# Binder design against an AraC family ligand binding domain

The target is an AraC family ligand binding domain-containing protein from Actinomycetes.

Target sequence: MPPLDRPAGPAPDVVRAWRPGIPGVAEVLHAAWHEHAYPAHTHDTWTVLIVDRGLIGYGLDGQEHAARRTGVTVLPPGVVHDGRSVTASGFRKRVVYLEPTVLDDALVGRAVDAPLVPDDTLRRRFVGLDRALTVREDVAAESLLALVTDGLAWHLTGRPTPPREP

Starting minibinder: MSELSNLSPEEVLKKIKKFIKKLSKDAKEILKEALEEEYNGKGPPGEFVIIKVGDSEIKFNPSDFSKKVIKEMLKIIEENK

The two are predicted to dock like this:
């Protein structure tokens, strides 16, 4: 099965990818991009990513967004998006592609509207998940996946800033 | 189907060196991490790496190479950072 985020046009500098065999995880990808934007495309997975360096500009369902070095970005399955480097030096990202059933279909519209999850705890859970997937700590990876998906679902159901005291 | 599979270790290193010289700092770092993990026996099974420069592309699995070849690739990355 080919990588889900494989470029079709001007290529990234390096892509590293594998399928870890963890239920719910379709693929893991680490990439550095210095080239121009990909053509718009879709995936049949949830795309969950962090940016380690640089800034990624992307269109998602006709709206422009940025993936930043803070928080976590979640892109829903079945929605057209593209991607390009905003920074002249390129960017570096780590991605986990999740099977579509891992998060409720009802959350697709929420992810289209607000793909950036500005949550440092979720980001640390994602980093732990990525490391566990890389070093084949399968029990840890399954536990961290559950924590990551719980955190994504919580934020995608919409949580307003807590009100100031009455 | 890797175009590297029919090459001698020396030919592999020569070809890889040409690509490494053109990679950005972040791209070299990702390649280095993949090679270090394989060298230390911690590389994920079924991994593949794609290196692209312009219209040219190399695709390989780090586990296809001996530790000696991996170590030489790492030296090339250090020499060209």

All structures and binding outcomes here are computed predictions, not measurements.

## Trial 1

Q: What do the substitutions S24N and F48L do to the starting binder?

A: They are predicted to strengthen binding, and the result becomes the baseline. In a binder loop, Ser24 only grazes target His34, whereas Asn24 rests against target Pro12. In the binder's strand, Leu48 loses the phenylalanine's packing with target Ala17 but keeps the backbone hydrogen bond. Either substitution could account for the gain.

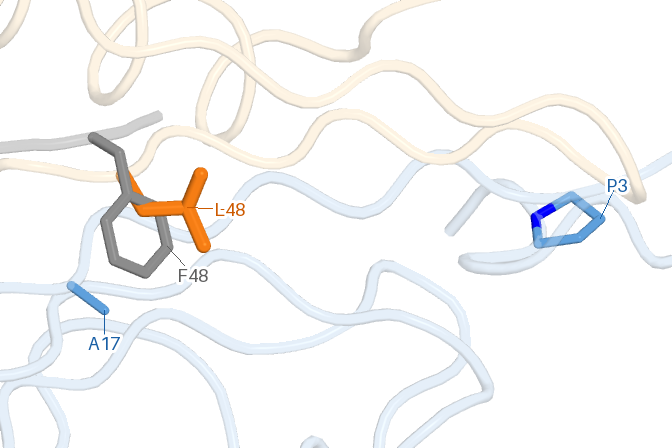
F48L near target Pro3 and Ala17, with the old side chain gray, the new one orange and target residues blue. In every panel, a dashed line is a polar contact in that particular model; the text goes by what most predictions agree on, which may be fewer bonds.

## Trial 2

Q: How does the loop substitution P44L fare?

A: It is predicted to be neutral, so the baseline stays. Leucine keeps the proline's contact with target Trp18 and adds Thr134 and Arg136. Binder Asn24 and Val53 lose contact with target Pro12, which may offset this.

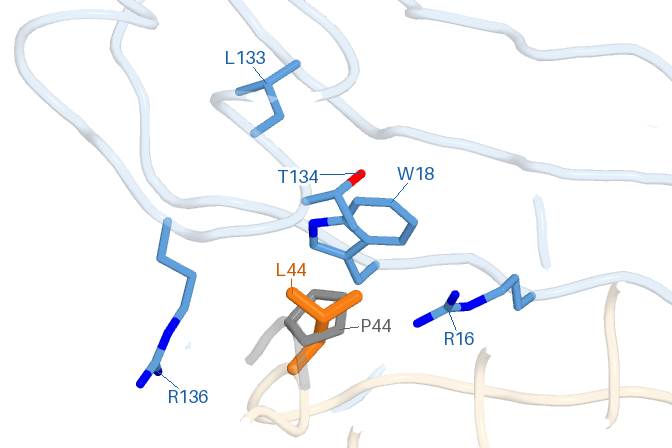
P44L with target Arg16, Trp18, Leu133, Thr134 and Arg136.

## Trial 3

Q: What about P44V and E47Y in the same loop?

A: The modelled interaction gets much weaker, and both are dropped. Binder Val44 still meets target Trp18 and also reaches Arg136. Binder Tyr47 lies against target Arg16 and Trp18, but replaces the glutamate's salt bridge to Arg16 with a hydrogen bond. The lost charge pair is a plausible cause, though valine may contribute.

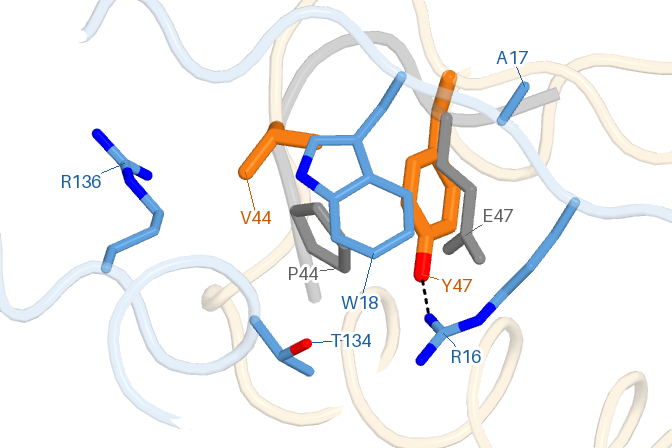
E47Y and P44V with target Arg16, Ala17, Trp18, Thr134 and Arg136.

## Trial 4

Q: What happens with N24L?

A: This is a far poorer predicted binder, so Asn24 stays. The asparagine touches target Pro12, but the leucine variant cannot be placed reliably on the target, so contacts cannot explain the drop.

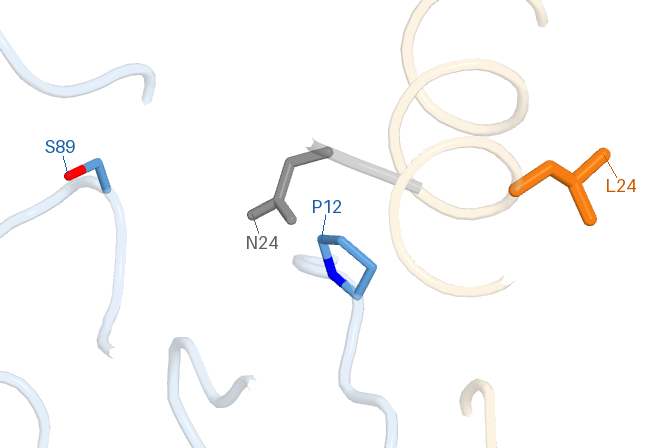
N24L laid onto the earlier design's pose, with target Pro12 and Ser89.

## Trial 5

Q: How does the binder's second helix take E29D and E33W?

A: The pair is predicted to be strongly deleterious and is discarded. Binder Asp29 gains a salt bridge to target Arg92, while Trp33 gives one up and leans on target His30 and Thr134. Binder Val53 also leaves target Pro12. The bulky indole may fit poorly here, but its effect is not isolated.

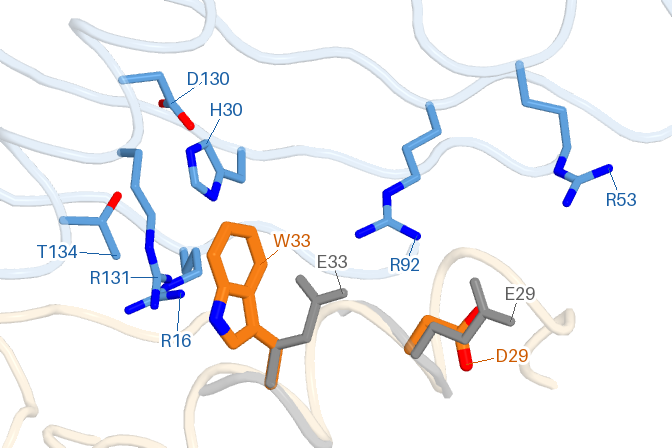
E33W and E29D with target Arg16, His30, Arg53, Arg92 and Thr134.

## Trial 6

Q: What comes of L23F with K52E?

A: Predicted binding is about unchanged, and neither is kept. Binder Phe23 retains target Val14 and, along with binder Lys22, picks up target Pro12 as Asn24 lets it go. Binder position 52 bonds to target Asp13 through the backbone, which may be why it tolerates a charge reversal.

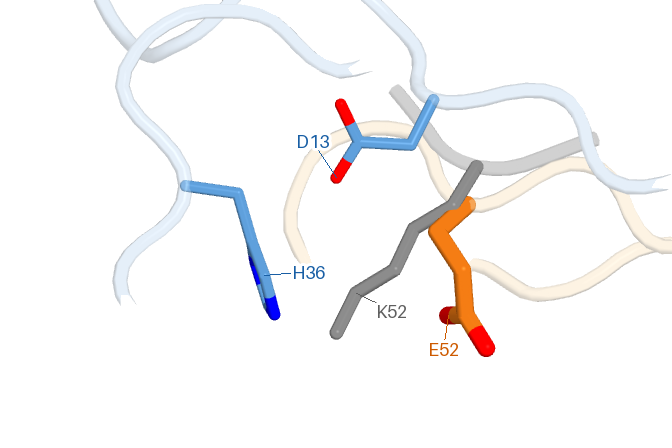
K52E with target Asp13 and His36.

## Trial 7

Q: How do L23M and K25S compare with the baseline?

A: They perform about equally in silico and are not adopted. Binder Met23 has less contact with target Val14 than leucine does, while Ser25 removes a positive charge near target Arg53. Looser packing and relieved repulsion may cancel, or neither may matter much.

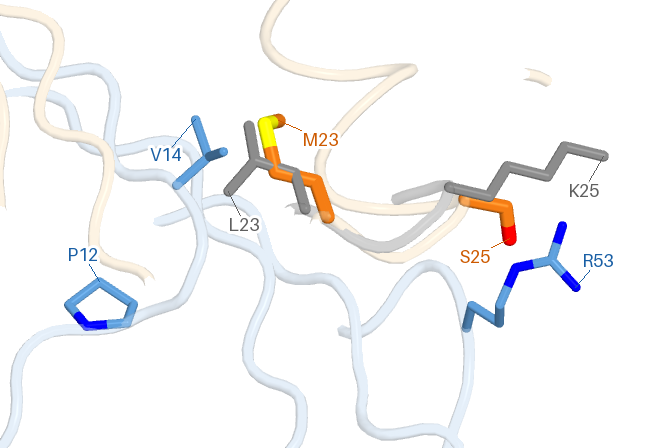
L23M and K25S with target Pro12, Val14 and Arg53.

## Trial 8

Q: What if E47L accompanies K52E?

A: This combination underperforms in silico and is set aside. Binder Leu47 touches target Arg16 and Trp18 but cannot form the glutamate's salt bridge. Binder Glu52 sits near the like-charged target Asp13, and contacts with target Pro12 are lost. Since K52E is tolerated in trial 6, E47L is the likelier cause.

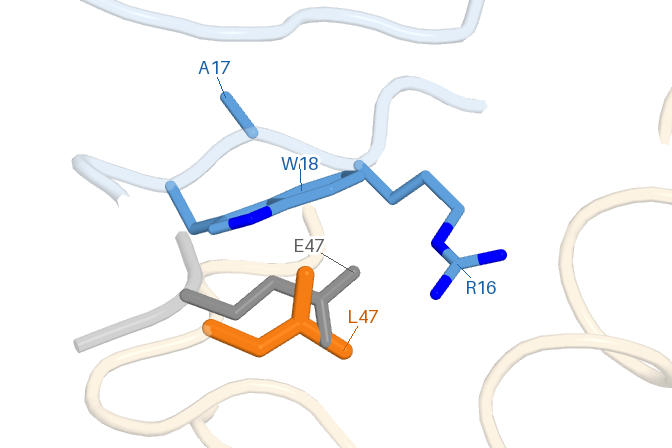
E47L with target Arg16, Ala17 and Trp18.

## Trial 9

Q: What is the effect of K42M and L48K?

A: The modelled interaction holds steady, as does the baseline. Binder position 42 only skims the target either way, and Asn24 shifts from target Pro12 to His34. Binder Lys48 keeps the main-chain bond to target Ala17, suggesting that the side chain is secondary there.

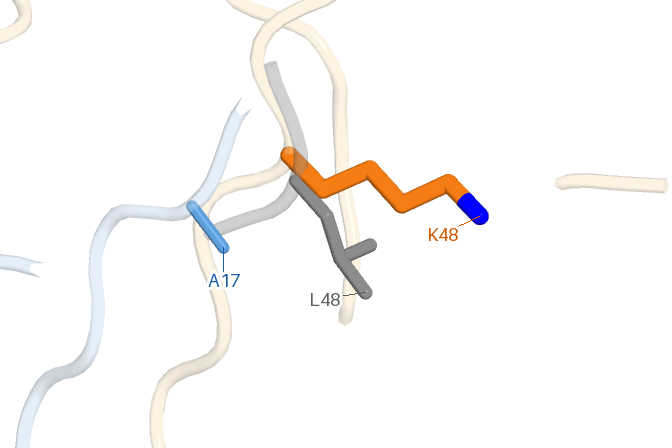
L48K beside target Ala17.

## Trial 10

Q: Where do A34G and V49I lead?

A: The variant outperforms the baseline in silico and replaces it. In the binder's helix, Gly34 largely gives up the alanine's contact with target Arg16, while in the strand, the larger Ile49 now presses against that arginine. The backbone of binder Gly43 also gains a hydrogen bond to target Arg136. Repacking around Arg16 may help, but neither substitution can be credited alone.

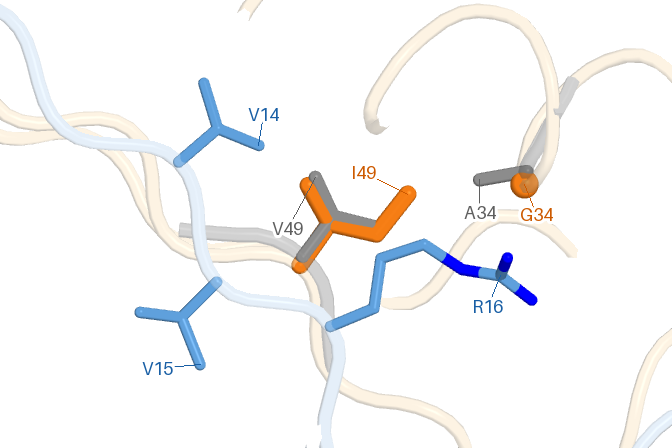
V49I and A34G with target Val14, Val15 and Arg16.

## Trial 11

Q: What does the loop substitution P45K do?

A: It is predicted to be beneficial and joins the baseline. Proline and lysine both lie against target Arg136, so the contacts do not explain the gain. Removing the proline's backbone constraint may let the loop settle better.

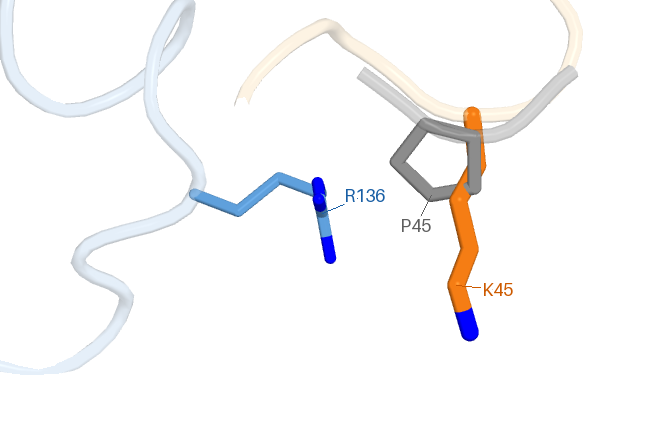
P45K beside target Arg136.

## Trial 12

Q: How does the nearby G43R fare?

A: It is predicted to weaken binding greatly, so Gly43 stays. Binder Arg43 loses the backbone hydrogen bond to target Arg136 and only brushes the surface, while binder Glu47 loses target Trp18. The loop may need glycine's flexibility, and the two arginines may repel.

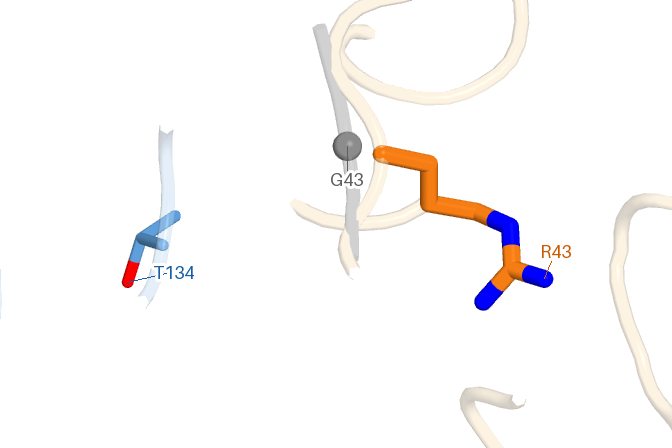
G43R near target Thr134.

## Trial 13

Q: What follows from D26S with E47L?

A: The result is a poorer predicted binder and is not kept. Binder Ser26 trades a salt bridge with target Arg53 for a hydrogen bond, although binder Glu29 now pairs with that arginine. Target Arg16 loses both its salt bridge to position 47 and its contact with binder Ile49. Every variant lacking Glu47 underperforms, pointing to its charge, though each carries a second substitution.

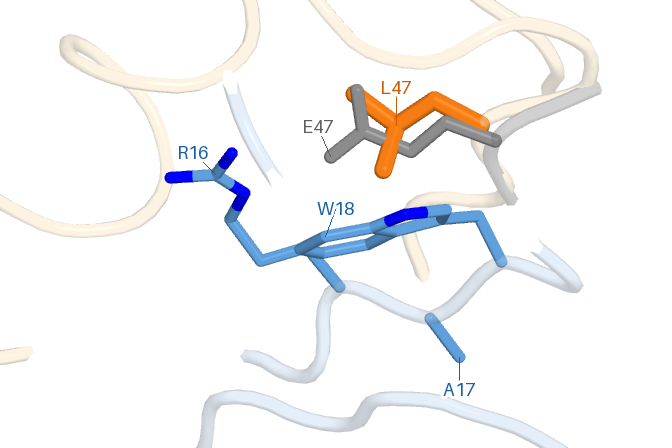
E47L alongside target Arg16, Ala17 and Trp18.

## Trial 14

Q: What do E29S and I30L change in the helix?

A: Their predicted effect is neutral, leaving the baseline in place. Binder Leu30 covers the same target residues as isoleucine: Val14, Arg16, His30, Ala31, Ala32 and Arg92. Binder Ser29 hydrogen-bonds to Arg92 in place of a salt bridge, so that charge appears dispensable.

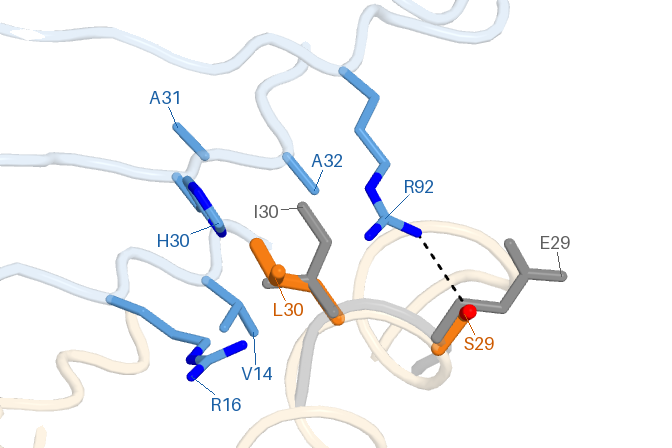
I30L and E29S with target Val14, Arg16, His30, Ala31, Ala32 and Arg92.

## Trial 15

Q: How about E29F with L48V?

A: This is a comparable predicted binder, and the baseline stands. Binder Val48 preserves the backbone bond to target Ala17, while Ile30 loses target Ala32. Binder Phe29 lies against target Arg92, whose salt bridges to positions 29 and 33 give way to one with binder Asp26, perhaps in compensation.

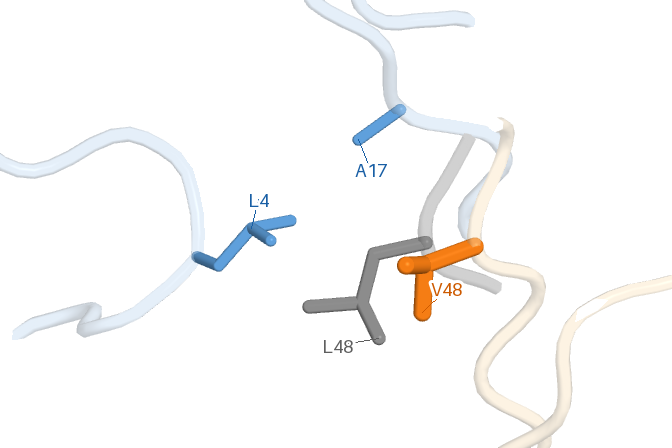
L48V with target Leu4 and Ala17.

## Trial 16

Q: What results from D26Y and G46W?

A: The modelled interaction gets weaker, and neither is retained. Binder Tyr26 touches target Arg53, Gly90 and Phe91 but forfeits the salt bridge to Arg53. Binder Trp46, like glycine, hardly engages target Ala17 or Trp18. Lost charge pairing or reduced loop flexibility could be responsible.

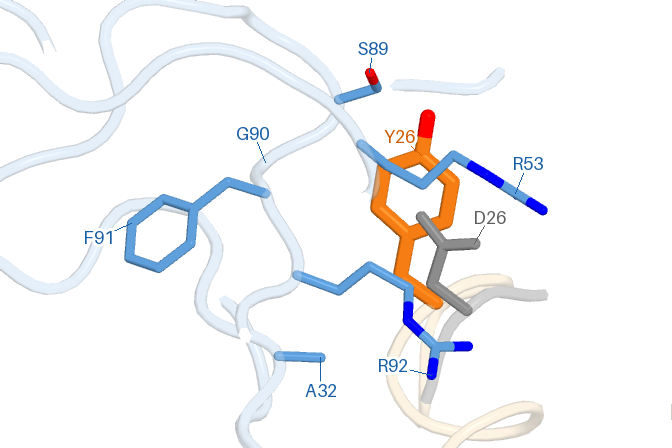
D26Y with target Ala32, Arg53, Ser89, Gly90, Phe91 and Arg92.

## What the predictions favor

The best design comes from trial 11 and carries S24N, A34G, P45K, F48L and V49I. It is a far better predicted binder than the start, with a confidently modelled interface.

Final sequence: MSELSNLSPEEVLKKIKKFIKKLNKDAKEILKEGLEEEYNGKGPKGELIIIKVGDSEIKFNPSDFSKKVIKEMLKIIEENK

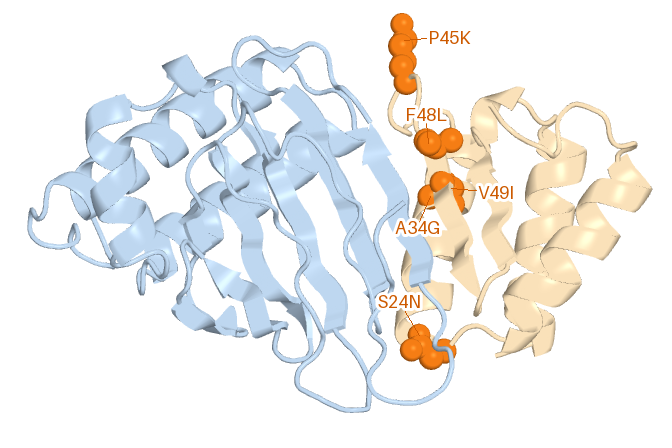
The final complex, with the target pale blue, the binder pale orange and side chains that differ from the start as orange spheres.

The predictions favor a binder strand whose positions 48, 50 and 52 pair through the backbone with target Ala17, Val15 and Asp13, with latitude in the side chains at 48 and 52. Aliphatic residues supply the packing: isoleucine or leucine at binder position 30, Ile49 against target Arg16, and Leu23, Ala27 and Ile51 around target Val14.

The target's arginines appear to want acidic partners, especially binder Glu47 for Arg16 and, less certainly, Asp26 for Arg53. Binder position 29 is more permissive. In the binder's loops, the predictions favor Asn24, Gly43 and Lys45. They argue against leucine at 24 and arginine at 43 and, from paired substitutions only, against tryptophan at 33 or trading the acids at 26 and 47 for uncharged side chains.